Target, F5/8 type C domain-containing protein from *Burkholderia*: MIGVNVMLVEQTIAGRVVEQPPDRFCTARYWRIYMPVPNPVTPQEYLSIGRVWMYRQGRRLSYDEARTSESSAYNGRTAALTFRNTPMSEWLGVADAWTSSIANPVNQWIEVDFGTPRDVDEVALVPLTFRKGSRNPQTYAIQCSSDGQAWTNVYFASSLDWTDGQPKRVRIPASSRRWPTH
Starting binder, a 72-residue minibinder: GDDDDSDDSAETKRKKNKILEDYNTQLGALLQQFNKDSAAASSYEDIDRHFEKFASDAIALHAKTQKKLAKL

The site on the target is a largely hydrophobic patch. Strand residues Y34, A141, N153 and F156 form its middle, and the loops around them supply V37, P38, P40, N104, V106, T139 and W179. The binder covers it with two helices. From helix 1, L27 packs against V37 and P40, F34 against F156, and N35 against V18, while N24 hydrogen-bonds to the backbone of P40. Helix 2 contributes more: F51 sits among Y34, A141, N153 and F156, I47 meets W179, F54 meets T139, and D48 pairs with R24 and hydrogen-bonds to N153. Y44 and H62 add contacts towards either end of that helix. The binder's N-terminal tail is rich in aspartate.

Structures and binding effects alike are computed from models, and no experiment has yet tested them. Each round below is compared with the current lead, which at first is the starting binder.

### Round 1: L20V, L27K, D48M, A58K

Four mutations enter together. L20 lies lightly against the target's Q44, L27 packs on V37 and P40, D48 holds a salt bridge with R24 and a hydrogen bond to N153, and A58 just reaches V37. The group is predicted to be strongly destabilizing for binding, and the lead stays as it is. The model gives no reliable placement for the variant, so its new contacts cannot be described. One plausible factor is that methionine has no charge to offer R24, but the four mutations cannot be separated.

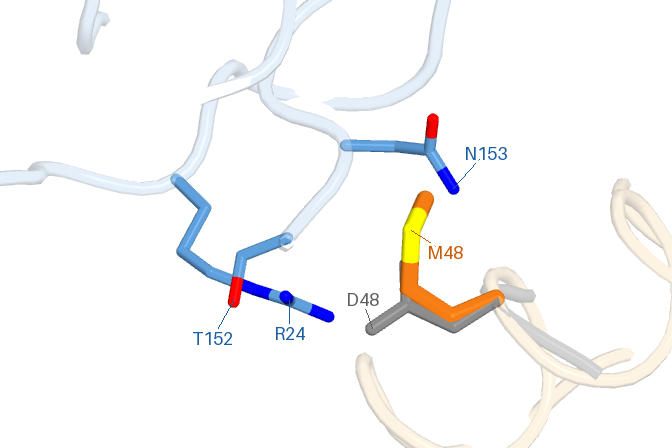
D48M, with the variant laid onto the earlier design's pose, near target residues R24, T152 and N153; the old side chain is gray, the new one orange and the target blue. Dashes in these pictures mark polar contacts in a single prediction; some don't hold up in repeat predictions, and the text doesn't count them.

### Round 2: Y44F, F51L

Both mutations fall on helix 2. The side chain of Y44 hydrogen-bonds to the backbone of P22 and packs on R24; F51 fills the space between Y34, A141, N153 and F156. As long as Y44F and F51L are included, the binder is expected to underperform the current lead, which is retained. F44 still packs on R24 but has no hydroxyl with which to keep the hydrogen bond. L51 holds N153 and F156 and loses Y34 and A141. The pose also shifts, bringing L31 onto F156 and taking F54 off T139. The smaller, non-aromatic leucine probably fills the pocket less well, though either mutation could be responsible.

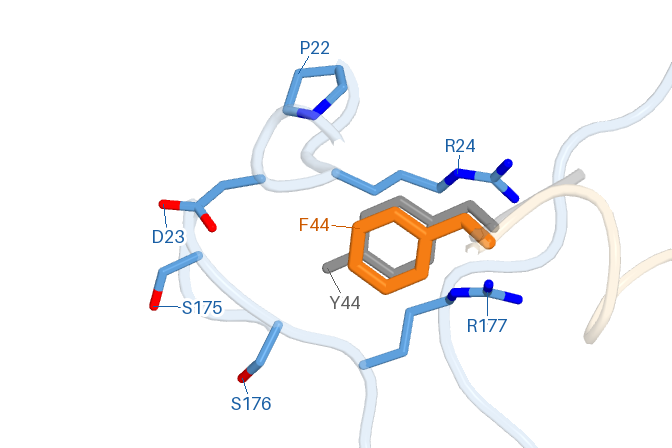
Y44F beside target residues P22, D23, R24, S175, S176 and R177.

### Round 3: F34I, I47L, F51S, Q66H

F34 packs on F156, I47 on W179, and F51 on its four-residue pocket, while Q66 lies close to N104 without a firm contact. The variant carrying all four mutations looks, by prediction, like a far worse binder than the current lead, so none is kept. No dependable pose comes out of the model. Serine is small and polar where F51 was large and aromatic, which may account for part of the loss; the shares of the other three are unknown.

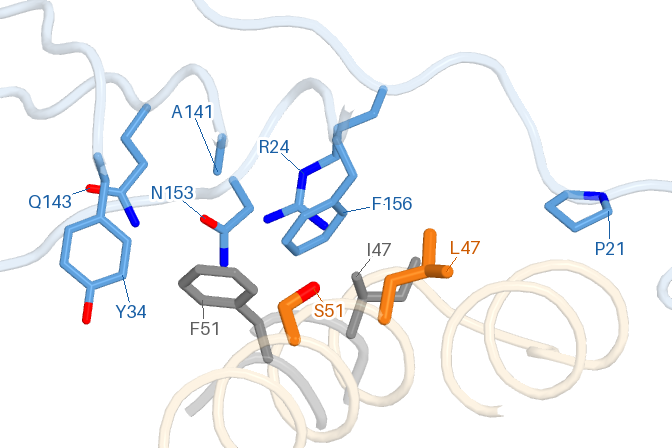
F51S and I47L near target residues P21, R24, Y34, A141, Q143, N153 and F156.

### Round 4: I59L

This single mutation is on helix 2, where I59 rests lightly against Y34, P36, V37, V106 and N107. Were the binder to take on I59L, the predicted result would be a loss of binding, and the lead does not change. L59 packs on V106 and N107, but the pose shifts and the touches on Y34, P36 and V37 are gone. Elsewhere D2 gains a salt bridge with R77, and N24 packs on P43. Leucine matches isoleucine in size and oiliness, so the likeliest difference is its shape.

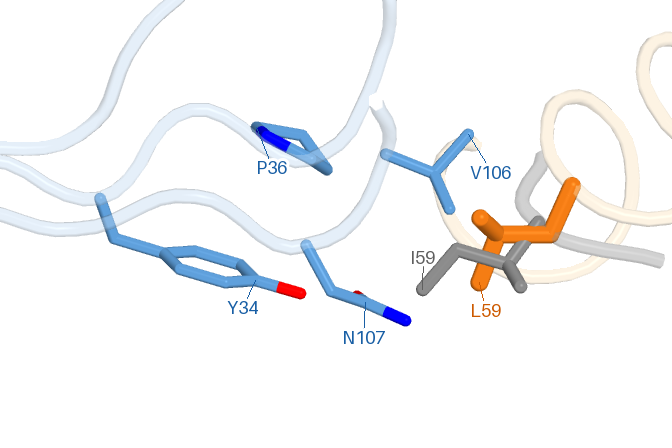
I59L near target residues Y34, P36, V106 and N107.

### Round 5: D48R

D48 is changed alone, with its salt bridge to R24 and its hydrogen bond to N153 both at stake. For the binder carrying D48R, association with the target is predicted to be disfavored relative to the current lead, which carries on. R48 turns up against F156 in a shifted pose. Y44 loses R24, N24 exchanges its hydrogen bond at P40 for packing on P43, F34 moves from F156 to S158, and L20 comes to pack on Q44. The probable cause is charge: arginine is positive, like the R24 that D48 had been pairing with.

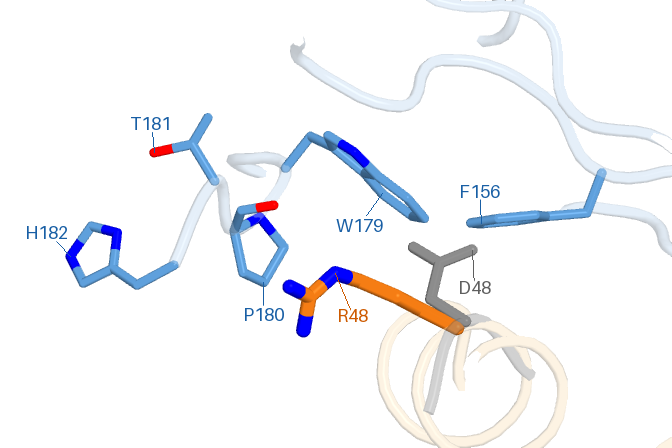
D48R, with the old binder laid onto the new pose, near target residues F156, W179, P180, T181 and H182.

### Round 6: F34W, I47V, F51G, A55P

F34, I47 and F51 are the helix residues that meet F156, W179 and the Y34/A141/N153/F156 pocket; A55 lies lightly against Y34 and P36. As for this group of four, the binder is predicted to end up binding worse, and the lead is untouched. The new contacts are not resolved with any confidence. Two features could contribute: glycine leaves the pocket without a side chain, and proline tends to disrupt a helix. Nothing here tells them apart.

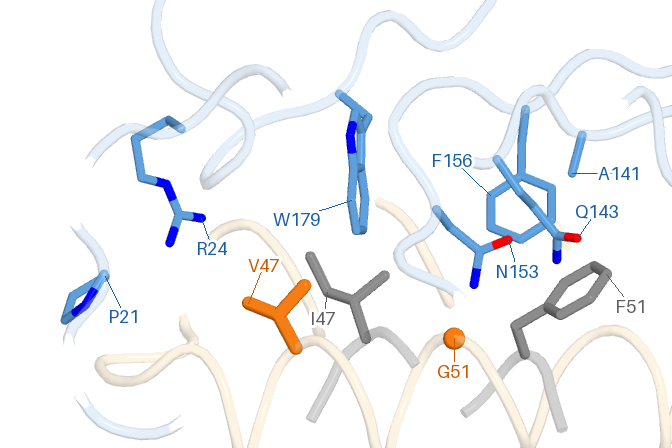
F51G and I47V near target residues P21, R24, A141, Q143, N153, F156 and W179.

### Round 7: F34L, Y44F, D48N, F51V

These mutations replace the F156 contact of F34, the hydrogen bond of Y44 to the P22 backbone, the R24 salt bridge of D48, and the aromatic ring of F51. The predicted effect is heavily destabilizing for binding, so the lead remains. Again the model offers no trustworthy pose. Asparagine is close to aspartate in size but uncharged, so the pairing with R24 would be lost, which may be one cause among several.

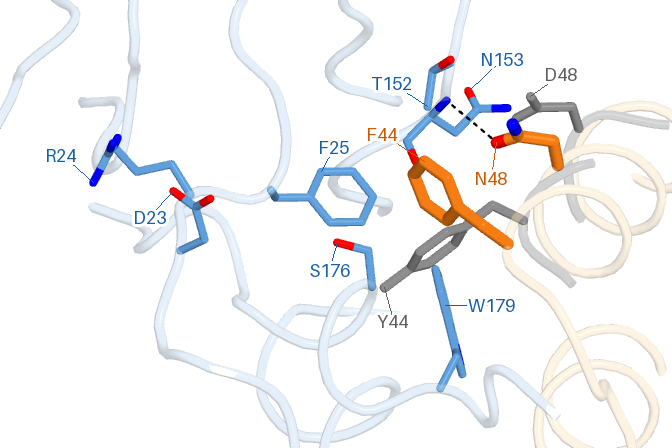
Y44F and D48N near target residues D23, R24, F25, T152, N153, S176 and W179.

### Round 8: A39T, I59F

A39, on helix 1, has no lasting contact with the target. I59 is the residue resting lightly against Y34, P36, V37, V106 and N107. As long as A39T and I59F are included, the binder is predicted to fall far short of the current lead, which is kept. With no confident placement of the variant, the contacts do not explain the result, nor do they show which mutation matters more.

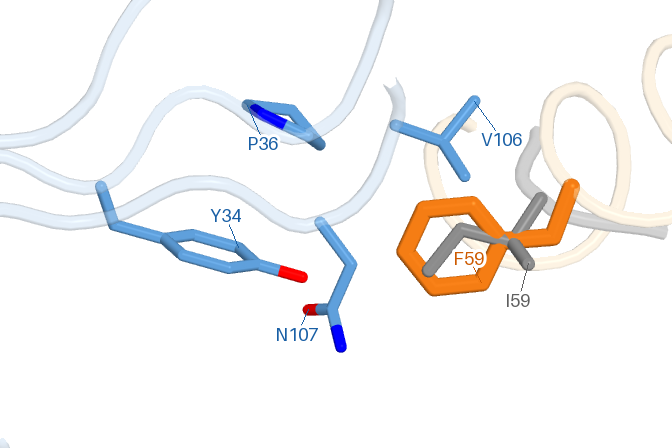
I59F near target residues Y34, P36, V106 and N107.

### Round 9: L20F, F51D

L20 touches Q44 only lightly, whereas F51 is buried among Y34, A141, N153 and F156. The variant with both mutations looks, in the computed comparison, like a much worse binder than the current lead, and neither is adopted. Its pose is too uncertain to read. A negatively charged aspartate is poorly suited to a pocket lined by Y34, A141 and F156, which probably weighs on the result, although L20F is not excluded.

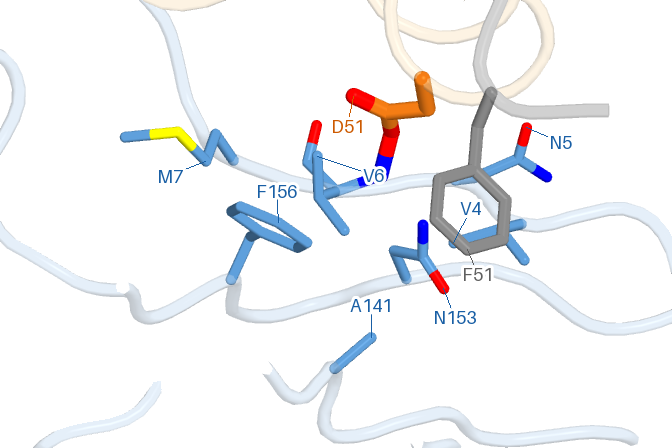
F51D near target residues V4, N5, V6, M7, A141, N153 and F156.

### Round 10: D48Y

Position 48 is again changed alone, from the aspartate that pairs with R24 and hydrogen-bonds to N153. Were the binder to take on D48Y, the expected result would be a large loss of binding; the lead stands. The model does not settle on a pose for Y48. Tyrosine is bulkier than aspartate and carries no negative charge for R24, which is a reasonable explanation for the drop.

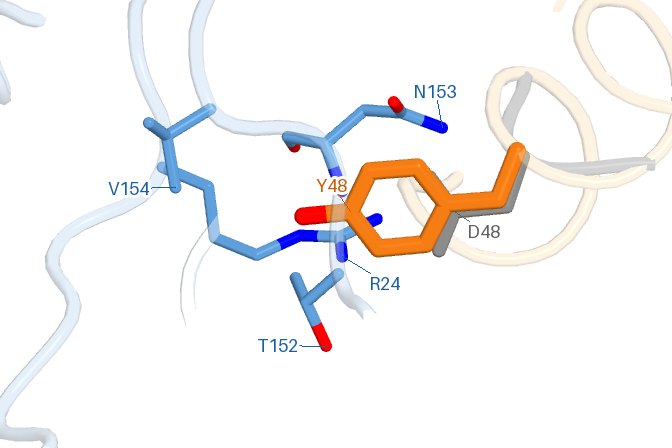
D48Y, with the variant laid onto the earlier design's pose, near target residues R24, T152, N153 and V154.

### Round 11: D2P, N35L

D2, in the N-terminal tail, lies loosely near Y74 and R131; N35, on helix 1, packs on V18. For the binder carrying both mutations, association with the target is predicted to be strongly favored over the current lead, and the pair becomes the new lead. P2 packs on Y46 and Y74, and its backbone hydrogen-bonds to R131 and R135. L35 packs on V4. The pose shifts: D3 packs on V94, the backbones of D3 and D4 hydrogen-bond to R131, and H62 loses its hydrogen bond to N104. The gain may come from the tail settling onto the target, with nonpolar proline against two tyrosines, but L35 arrives at the same time and could share in it.

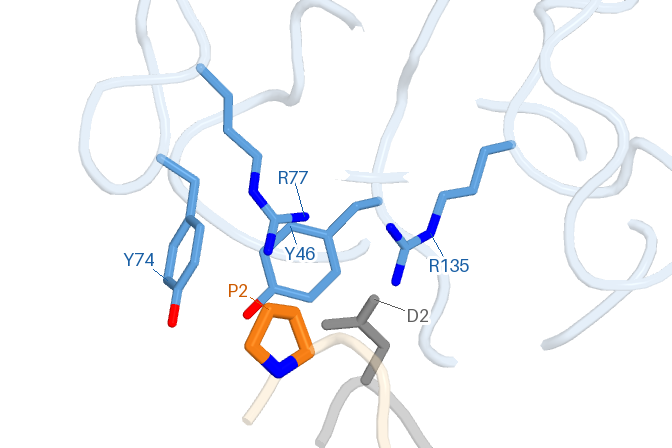
D2P near target residues Y46, Y74, R77 and R135.

### Round 12: D4E, L27R

In the new lead, the backbone of D4 hydrogen-bonds to R131, and L27 no longer has a steady contact with the target. As for D4E with L27R, the binder is predicted to end up binding worse, so the lead holds. E4 keeps the backbone hydrogen bond. R27 packs on V37 and P40 and hydrogen-bonds to T139, while Y44 loses M7 and D23. On contacts alone R27 looks like a gain, so they do not readily explain the result.

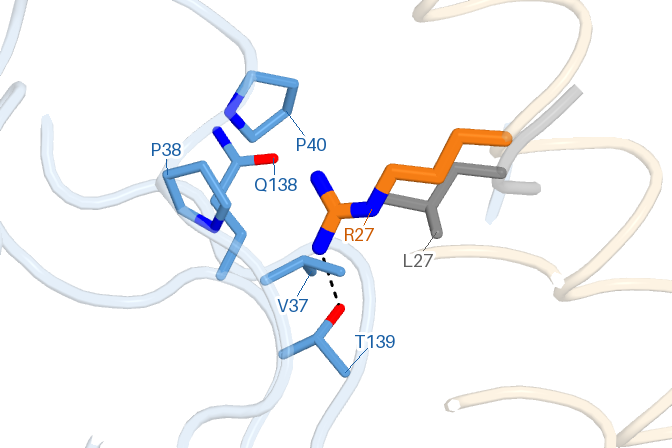
L27R near target residues V37, P38, P40, Q138 and T139.

### Round 13: P2F, D3Y, D5K, Y44V

Three mutations fall in the tail. P2 packs on Y46 and Y74, D3 forms salt bridges with R77 and R135, and D5 forms one with R131. The fourth replaces Y44, which packs on M7, P22, D23, R24 and W179 and hydrogen-bonds to the backbone of P22, D23 and R24. The prediction is strongly destabilizing for binding, and the lead is unchanged. F2 moves to Q44, Y3 and K5 have no steady contact, and V44 keeps only R24 and W179. A likely contributor is the loss of acidic groups facing arginines, with K5 even reversing the charge, but Y44V also removes hydrogen bonds.

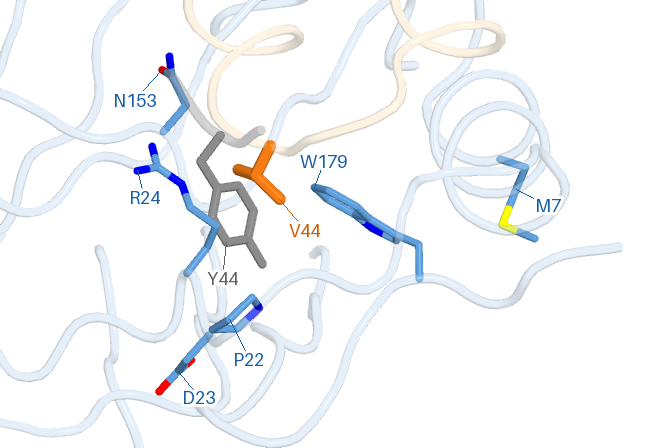
Y44V near target residues M7, P22, D23, R24, N153 and W179.

### Round 14: Q66I

Q66, near the end of helix 2, hydrogen-bonds to N104 and packs on it. As long as Q66I is included, the binder is predicted to outbind the current lead, and the mutation is carried forward. I66 packs on Q44, and H62 now packs on P43 and hydrogen-bonds to its backbone. D3 loses V94, and Y44 loses M7. The oily isoleucine probably suits the loop around P43 and Q44 better than a polar glutamine does.

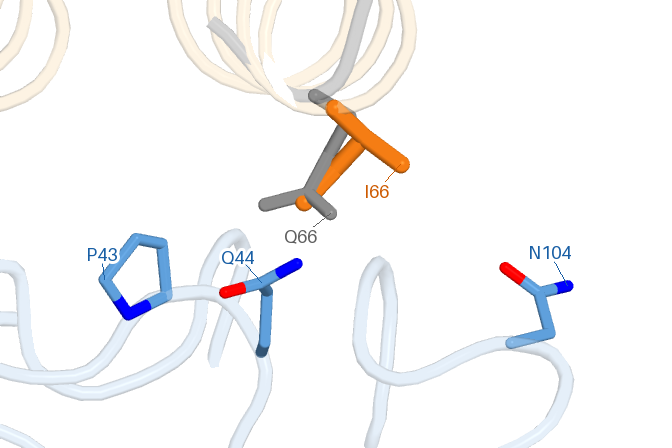
Q66I near target residues P43, Q44 and N104.

### Round 15: L35F, I47S, F54M, I59F

L35 now lies lightly along V18, E19, Q20 and P21. I47 packs on P21, F156 and W179, F54 on T139, and I59 on P36, V106 and N107. The variant looks, by prediction, like a far worse binder than the current lead, and nothing is kept. F35 packs on F156 and F59 retains all three of its partners, but S47 only grazes F156 and M54 has no lasting contact. Small, polar serine in place of I47 is a likely weakness, though not an isolated one.

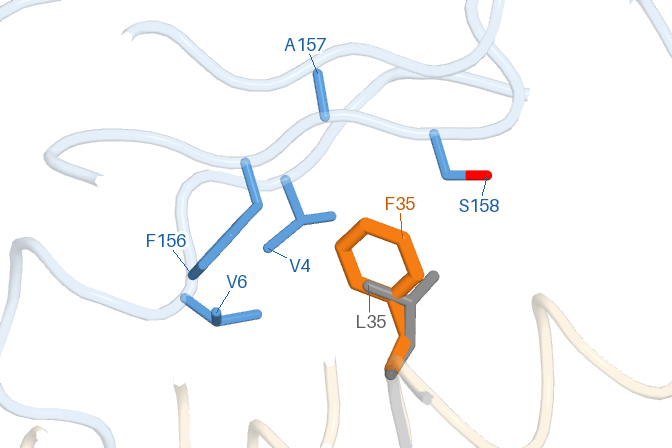
L35F, with the old binder laid onto the new pose, near target residues V4, V6, F156, A157 and S158.

### Round 16: Y23F, L31V, Y44Q, H62A

Y23 packs on P40 and P43, and L31 on S158. Y44 packs on P22, R24 and W179 and hydrogen-bonds to the backbone of D23; H62 packs on P38, P43 and V106 and hydrogen-bonds to the backbone of P43. Were the binder to take on all four mutations, the predicted result would be an improvement in binding, and together they form the new lead. F23 keeps P40, V31 packs on F156 and S158, and A62 packs on V37. Q44 packs on T152 and hydrogen-bonds to the backbone of N153. The pose shifts, and D48 gives up R24 for the backbone of N153. Glutamine's ability to hydrogen-bond, which phenylalanine and valine lack at position 44, may help, but the gain belongs to the group.

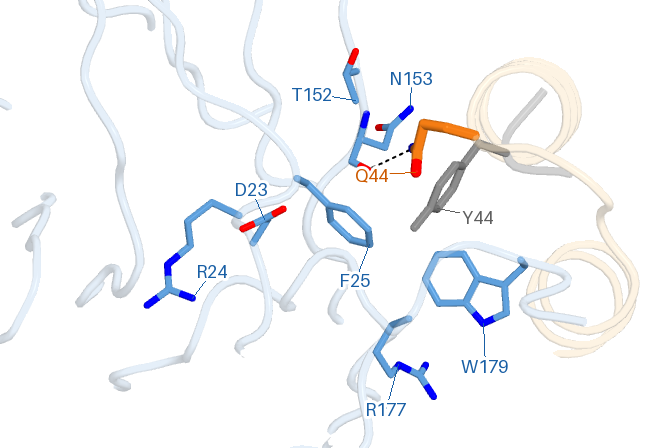
Y44Q near target residues D23, R24, F25, T152, N153, R177 and W179.

### Round 17: S38A

S38, at the end of helix 1, lies lightly against W179. For the binder carrying S38A, association with the target is predicted to be on par with the current lead, which is retained. A38 packs on W179 a little more closely. Both side chains are small, so a small effect is unsurprising.

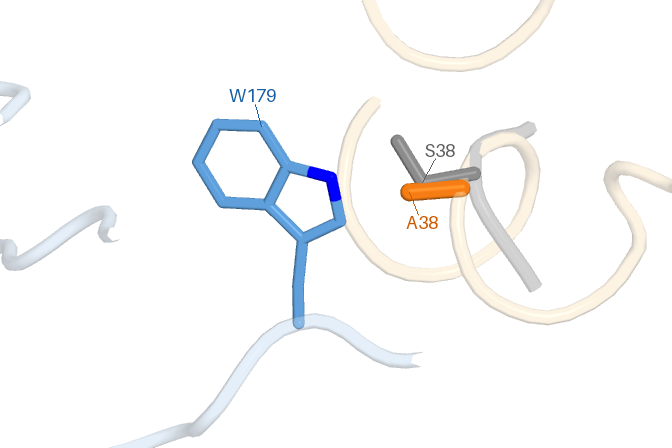
S38A near target residue W179.

### Round 18: D3G, A10P, G28Q, S42G

None of the four original residues has a steady contact with the target in the current lead. As for the group, the binder is predicted to bind about as well as before, and the lead is not replaced. G3 lies lightly near Q44, Q28 gains a hydrogen bond to S159, and P10 and G42 still touch nothing steadily. With little contact to lose at these positions, little change is plausible.

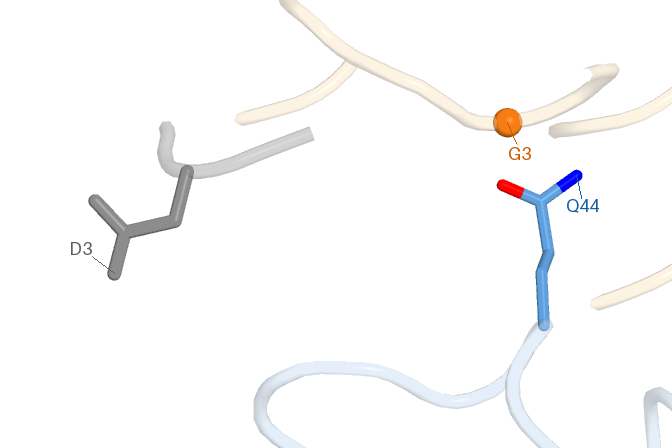
D3G, with the old binder laid onto the new pose, near target residue Q44.

### The final design

The best design overall is the lead from round 16, which carries D2P, Y23F, L31V, N35L, Y44Q, H62A and Q66I. It is predicted to bind far better than the starting binder.

Final binder: GPDDDSDDSAETKRKKNKILEDFNTQLGALVQQFLKDSAAASSQEDIDRHFEKFASDAIALAAKTIKKLAKL

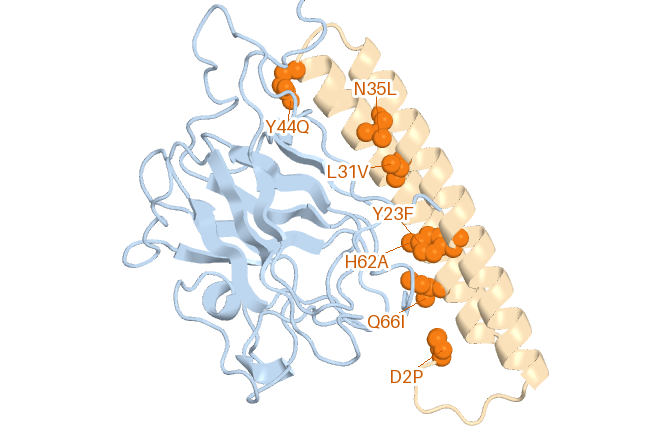
The whole final complex, with the target in pale blue, the binder in pale orange and the side chains that differ from the start as orange spheres.

### What this target wants from a binder

The predictions favor a hydrophobic two-helix face with a few well-placed polar groups. At its center, F51 fills the pocket formed by Y34, A141, N153 and F156. Leucine, serine, glycine, valine and aspartate all appear there in losing variants, always with other mutations, so the case for phenylalanine is consistent but not isolated. The same caution applies to F34 against F156 and I47 against W179, where every substitution tried belongs to a losing group.

The clearest evidence comes from single mutations. Position 48 favors aspartate: arginine and tyrosine each lose on their own. In the final model D48 serves N153 rather than R24, so a hydrogen bond there may matter as much as charge. Position 59 favors isoleucine over leucine beside P36, V106 and N107, and position 66 favors isoleucine over glutamine near P43 and N104.

Other lessons are softer. Position 44 seems to want a side chain that can hydrogen-bond, since glutamine is in a winning group and phenylalanine and valine are in losing ones. On helix 1, F23, V31 and L35 offer oily surface to P40 and F156, and all three arrive within winning groups. An N-terminal tail that lies near R77, R131 and R135 looks better acidic than basic, although D3 itself can apparently be spared. The predictions advise against polar or undersized residues in the central pocket, a positive charge at position 48, and proline within the contacting part of helix 2, the last resting on a single mixed variant.